The target was protein gp41 of a Mu-like prophage (FluMu) from Treponema, possibly just one domain of it.

Target sequence: MKTIYLKHPVTLGERTVSELTLSQPKVKHFMRTDGHAAGDVASDIALLSGLTGEPESLLQEIDPRDWATIRYDLQKIYAVFFGLKADYEDPSNEANTGEDPTKAAD

Starting design, a 79-residue minibinder: MSEREREEERKRRRLRWLVDNFREASELYGEMMKDLIEEYRESGSEEEREDLEEQRRWLIRQFIKVLRRFLRRVEEALS

Structure prediction before any mutation:
């Protein structure tokens, strides 16, 4: 379980939401991504709705500055579930250790 | 540090990274499977049970893909 705090709270009707609590992902939410193109925002919103219990209409109103942070967290969940972490995140590469003098020398 | 020492360190870091990634995935699949089993126990209809069985089969197929990728990358790291 993880809580994401919104720097720009969302108001929909009488509700004001300043934080999102991500729960255990459900299989049916991941199955919805099965037919979507990579990077499909609508697919990410559907997954986020399942994780937070918030309606998609509220999530669609999230400020783009907060959305960038949320999407980063969603991408980590996707990467774990599908085993798709990028090779650039591999610490055996010099870049993944925070510095790459061999790349700079190239 | 020698070229051989750098290569061995890269291999160790890659192996730790691969194992850590697989452990994280396995934990997630385990939690999702536990949820499906609980939902199956609590289901009140045959239709709901059939849907949950389809989700379980789908989850297993995805895990097999993750496992195969993990094993392939471990073999590459050890070569």
């Amino acid at each position: 379980m993880k809580t994401i705090y919104l720097k720009h709270p969302v108001t929909l009707g009488e509700r004001t939401v300043s934080e999102l609590t991500l729960s255990q992902p459900k299989v049916k939410h991941f199955m919805r991504t099965d037919g979507h193109a990579a990077g499909d925002v609508a697919s990410d919103i559907a997954l986020l709705s399942g994780l937070t219990g918030e309606p998609e209409s509220l999530l669609q109103e999230i400020d783009p500055r907060d959305w960038a942070t949320i999407r980063y967290d969603l991408q980590k969940i996707y990467a774990v579930f599908f085993g798709l972490k990028a090779d650039y995140e591999d610490p055996s590469n010099e870049a993944n250790t925070g510095e790459d003098p061999t790349k700079a020398a190239d | 540090m020698s070229e051989r020492e750098r290569e061995e360190e890269r291999k160790r870091r890659r192996l730790r990274w691969l194992v850590d990634n697989f452990r994280e995935a396995s934990e997630l699949y385990g939690e999702m499977m536990k949820d499906l089993i609980e939902e199956y126990r609590e289901s009140g209809s045959e239709e709901e049970r059939e849907d949950l069985e389809e989700q379980r089969r789908w989850l297993i197929r995805q895990f097999i893909k993750v496992l195969r990728r993990f094993l392939r990358r471990v073999e590459e790291a050890l070569s």

The site centered on a hydrophobic patch formed by the target's helical residues V27, F30, M31, V80, F81 and F82, with loop residues K26 and K85 at its edges. The binder lay across it with two helices. All structures and outcomes here were computed, so every statement about binding is a prediction from a model, not a measurement.

## Round 1

The swaps were N21→Y + D35→T, both in binder helix 1. N21 had rested against target K85, while D35 grazed target Q24. Predicted affinity was essentially unchanged, and the starting design remained the parent, the best so far. Y21 hydrogen-bonded to the backbone of target V80 and G83, and T35 stayed peripheral. Helix 2 gained some contacts but lost others with target F82 and L84, so the changes may have cancelled out.

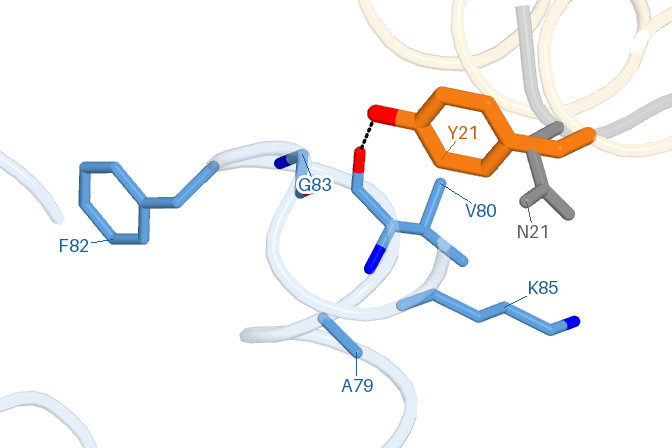
N21→Y near target V80, G83 and K85, with the old side chain gray, the new one orange and target residues blue. Here and below, any dashes link polar atoms that lie close in one sampled model; only those that persist from model to model count as bonds in the text.

## Round 2

This round combined W17→V + L28→E + Y29→F + W58→F. W17 had touched target K85 and E89, L28 lay on V80 and F81, Y29 hydrogen-bonded to the F81 backbone, and W58 covered V27, F30, M31 and F81. Predicted affinity fell, and the parent was kept. The variant had no reliable pose. Adding charge beside the patch while removing a hydrogen-bond donor could have hurt, but no swap was isolated.

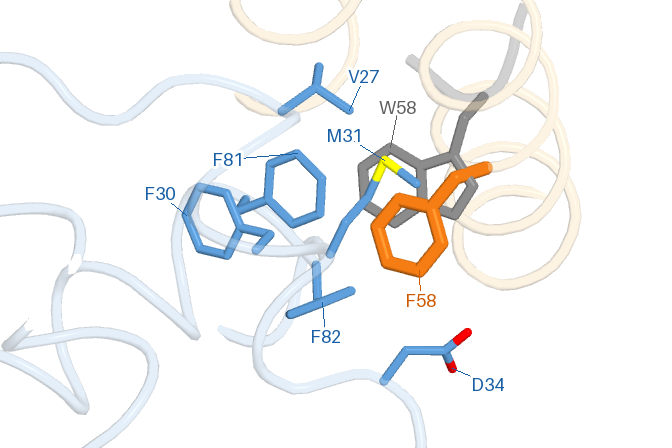
W58→F beside target V27, F30, M31 and F81.

## Round 3

Y29→L + R69→Q replaced helix 1's donor to the target F81 backbone and a helix 2 contact with target L84. The pair was dropped with lower predicted affinity and an uncertain pose. Leucine's side chain cannot donate a hydrogen bond, which may have mattered.

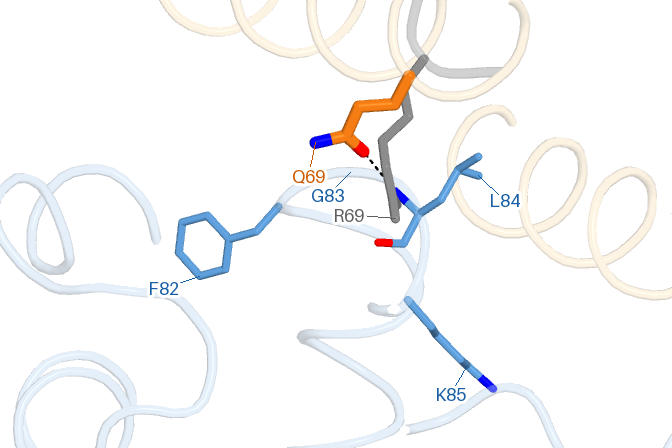
R69→Q near target G83, L84 and K85.

## Round 4

In R14→I + Y29→W, R14 had no lasting target contact, whereas Y29 both packed and hydrogen-bonded at target F81. Predicted affinity was lower, so the parent stayed. The model could not place the variant with confidence. Tryptophan's rigid ring may have held its donor poorly for that backbone.

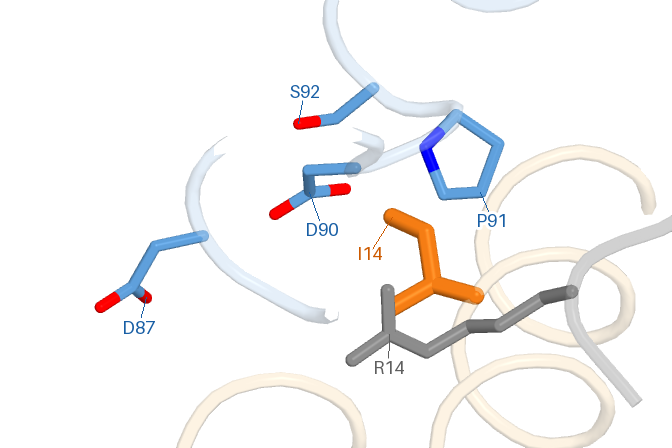
R14→I near target D87, D90 and P91.

## Round 5

W17→R + L59→K altered a contact with target K85 and E89, and a helix 2 leucine seated on target V27 and F81. Predicted affinity dropped sharply and the variant was discarded. No dependable pose emerged, though a charge forced against those nonpolar side chains was a plausible cause.

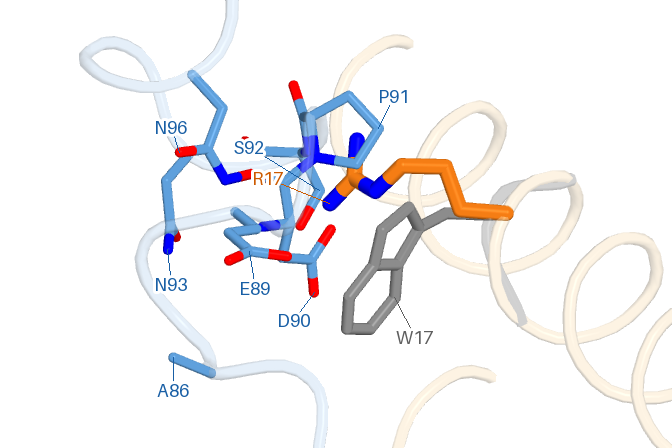
W17→R overlaid on the parent's pose, near target A86, E89 and D90.

## Round 6

The swaps were L28→F + E31→R + L59→K + R69→K. L28 had packed against target V80 and F81, L59 against V27 and F81, and R69 against L84; binder E31 had no persistent partner. Predicted affinity was far lower, with no trustworthy pose, and the parent stood. Sharing L59→K with round 5 made that lysine more suspect without proving it responsible.

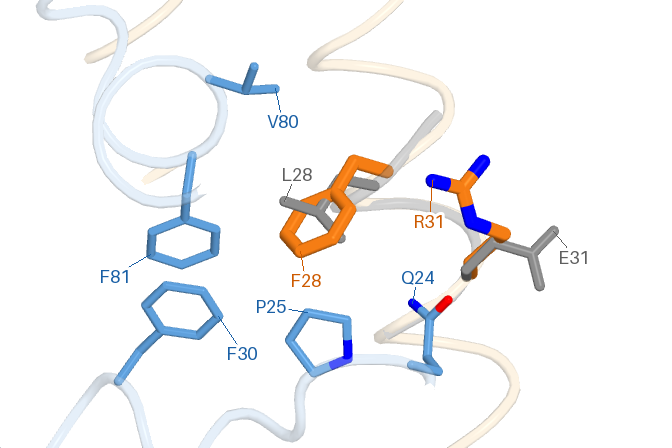
L28→F + E31→R overlaid on the parent's pose, near target Q24, F30, V80 and F81.

## Round 7

W17→F shrank the aromatic ring lying on target K85 and E89. Predicted affinity held about level, and the parent was retained. F17 touched target A86 instead, suggesting that tryptophan's particular contacts contributed little.

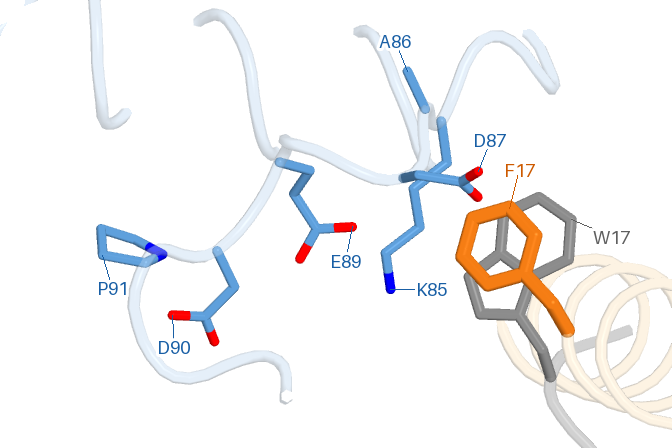
W17→F beside target K85, A86 and E89.

## Round 8

L36→N + R69→E changed residues that had leaned on target V27 and L84, respectively. The result was lower predicted affinity, and neither swap was kept. The pose was unresolved. Asparagine would cover a valine less well than leucine, and glutamate might repel target D87.

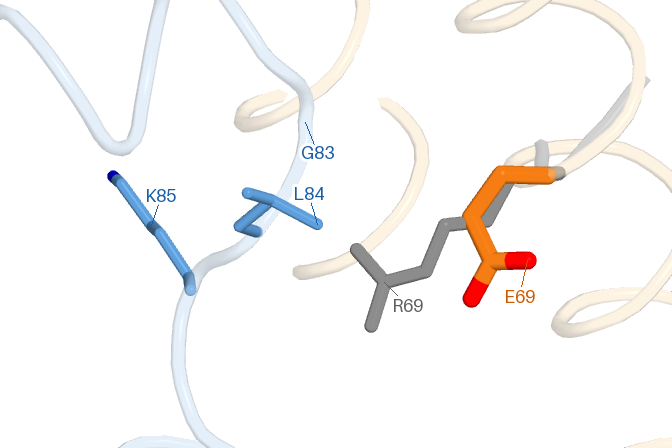
R69→E overlaid on the parent's pose, near target G83, L84 and K85.

## Round 9

L36→F + Q55→V changed both helices around target V27, which both old residues touched; Q55 also reached target M31. Predicted affinity fell steeply, leaving the parent in place. Without a credible pose the cause was unclear, but added hydrophobicity was evidently not enough. Valine is shorter than glutamine and less comfortable in a helix.

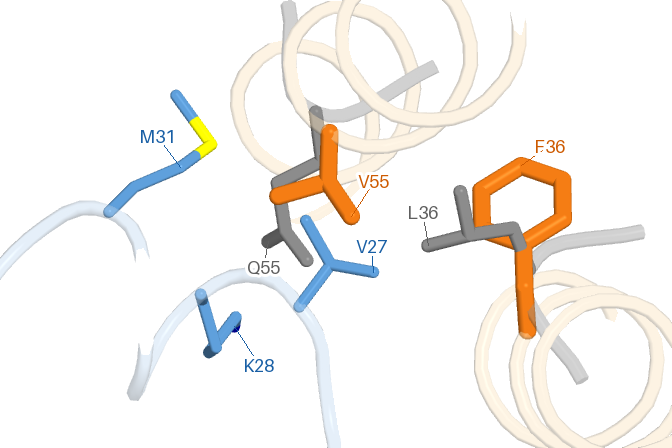
L36→F + Q55→V around target V27, K28 and M31.

## Round 10

R13→P + N21→E involved helix 1, where R13 had no regular target contact and N21 met target K85. Predicted affinity declined and the pair was set aside. The model found no firm pose. Proline may have disturbed the helix, or losing asparagine's donor group may have cost something.

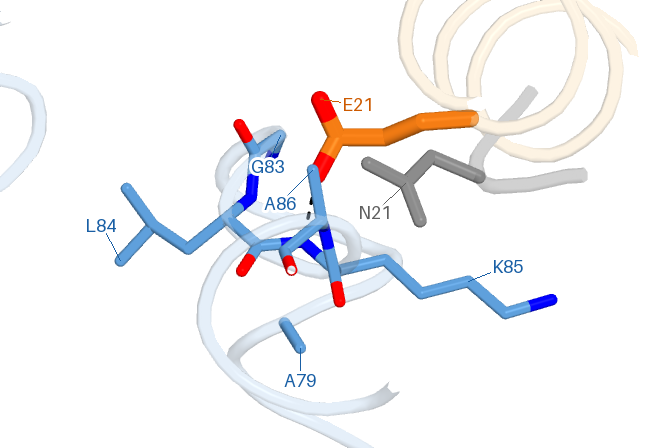
N21→E near target G83, L84 and K85.

## Round 11

In A25→S + W58→Y, A25 had only brushed target V80, while W58 lay over target V27, F30, M31 and F81. Predicted affinity rose, and this became the parent. S25 hydrogen-bonded to the V80 backbone. Y58 gave up F30 but kept the other contacts and hydrogen-bonded to target D34. Both hydroxyls probably found useful partners beside the hydrophobic patch, though their shares could not be separated.

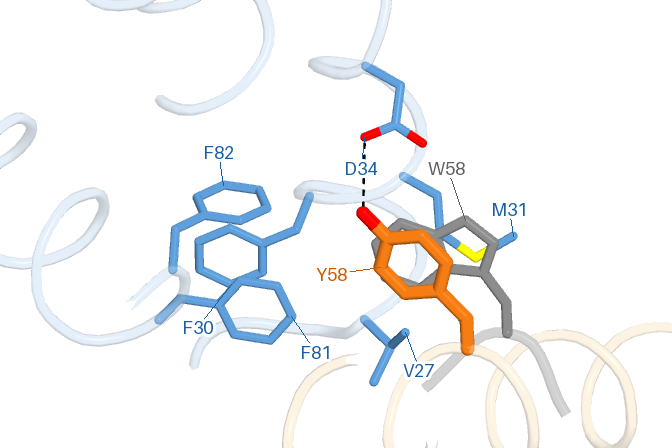
W58→Y among target V27, M31, D34 and F81.

## Round 12

L28→E + V66→E made acids of residues packed on target V80 and F81, and on F82 and G83, respectively. Predicted affinity went down, so the round 11 parent stayed. The pose shifted: E28 lost F81, E66 only skimmed its former partners, and binder E24 left V80. Carboxylates, which are costly to strip of water, probably suited this nonpolar surface poorly.

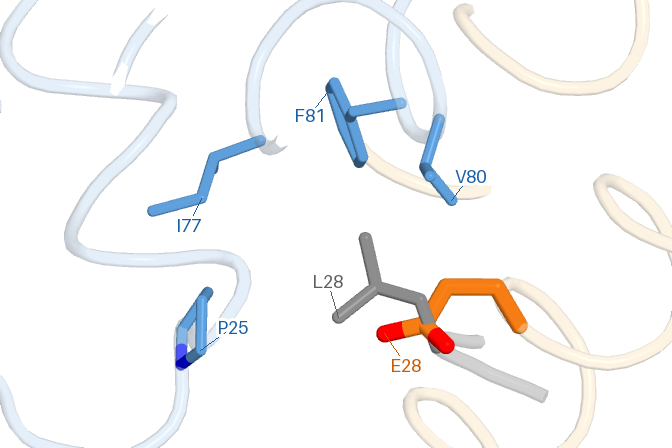
L28→E near target I77, V80 and F81.

## Round 13

This round tried E31→L + Q55→L + Y58→M + L59→V. Binder E31 had grazed target Q24, and L59 touched V27 and F81. Besides packing, Q55 and Y58 hydrogen-bonded to the target K28 backbone and D34, respectively. Much lower predicted affinity ruled the variant out. Its pose was uncertain, but neither leucine nor methionine could have reproduced those hydrogen bonds.

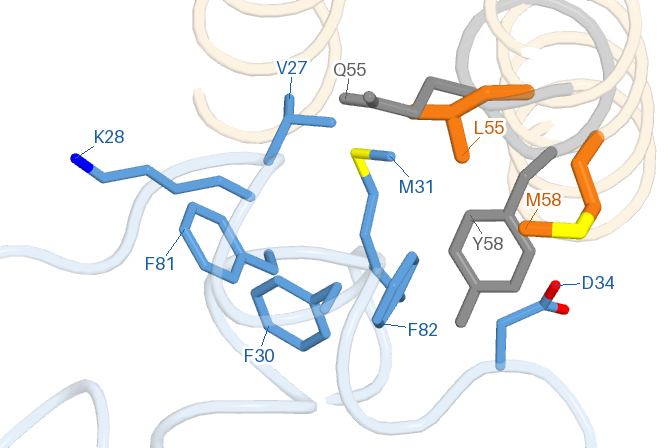
Q55→L + Y58→M near target K28, M31, D34 and F81.

## Round 14

L59→A trimmed the side chain resting on target V27 and F81. Predicted affinity was higher, making this the new parent. A59 kept only V27, so the contacts did not explain the gain. A small, helix-favoring residue may have let the surfaces settle better than leucine, lysine or branched valine would.

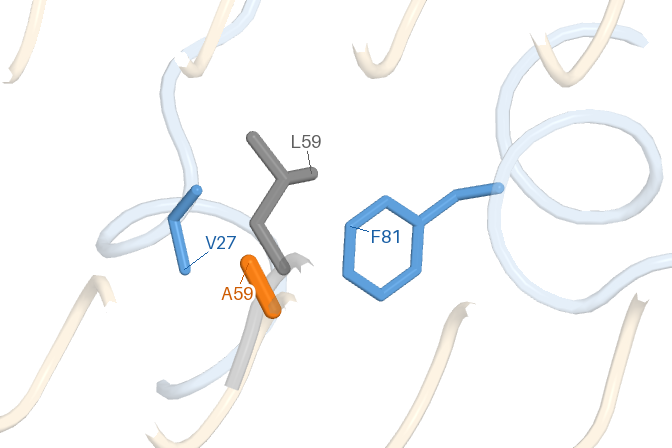
L59→A beside target V27 and F81.

## Round 15

The swaps were W17→P + Y29→K. In this parent, W17 lay along target K85, A86 and E89 through P91, and Y29 still packed and hydrogen-bonded at target F81. Predicted affinity increased, and both swaps were carried forward.

P17 made no lasting contact, while K29 kept both interactions with F81. Binder N21 and S25 gained hydrogen bonds to the target backbone at G83 and F81, respectively. Lysine's flexible chain and terminal donor apparently could do tyrosine's job, and helix 1 may have seated better, but neither swap was tested alone.

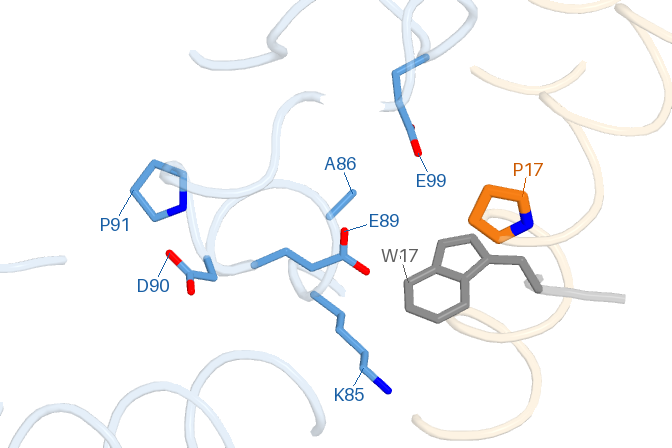
W17→P near target K85, A86, E89 and P91.

## Round 16

This round made L28→Y + D35→N + E54→R + R73→K. L28 had lain on target V80 and F81, E54 touched target M31, R73 formed a salt bridge with target D87, and D35 had no stable contact. Predicted affinity climbed, and the variant became the parent.

Y28 added target F30 to leucine's contacts. N35 and R54 only brushed target Q24 and M31, and K73 lost the salt bridge. Wider aromatic packing may have helped, although the similar L28→F had appeared in round 6's much poorer combination, so the credit remained uncertain.

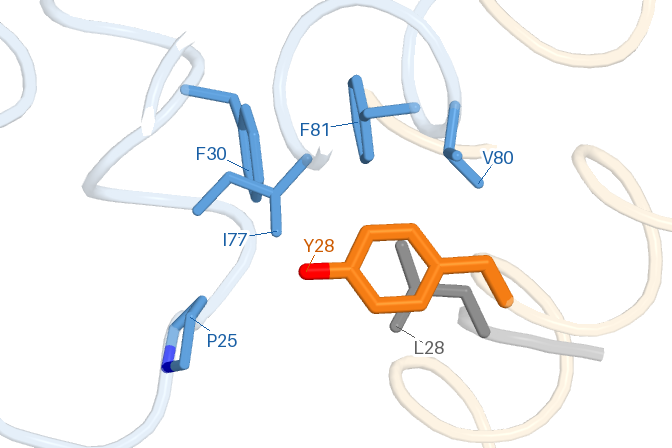
L28→Y beside target F30, V80 and F81.

## What the predictions favored

The round 16 design was the best overall, with a confidently modelled interface and far higher predicted affinity than the start.

Final sequence: MSEREREEERKRRRLRPLVDNFRESSEYKGEMMKNLIEEYRESGSEEEREDLERQRRYAIRQFIKVLRRFLRKVEEALS

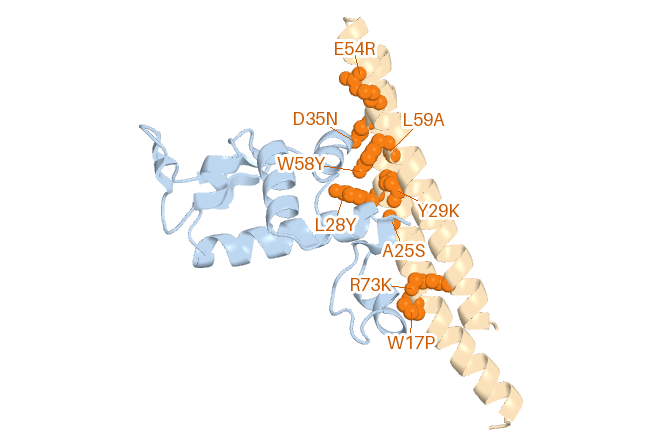
The final complex, with the target pale blue, the binder pale orange and side chains that differ from the start as orange spheres.

The predictions favored covering target V27, F30, M31, V80 and F81 with nonpolar surface while hydrogen-bonding around that patch. Binder Y28, M32 and Y58 supplied much of the cover, with a small A59 at V27 and Q62 and V66 beside target F81 through G83.

Donors at binder N21, S25 and K29 met the target backbone at V80, F81 and G83. Binder Q55 bonded to the target K28 backbone, Y58's hydroxyl to D34, and E24 paired with K85. The aromatic at binder 17 and the salt bridge from 73 appeared dispensable.

The predictions disfavored variants with acids at binder 28 and 66, lysine at 59, or purely nonpolar or awkwardly shaped replacements for the donors at 29, 55 and 58. Those swaps always came in combinations, so each is a caution rather than an isolated effect.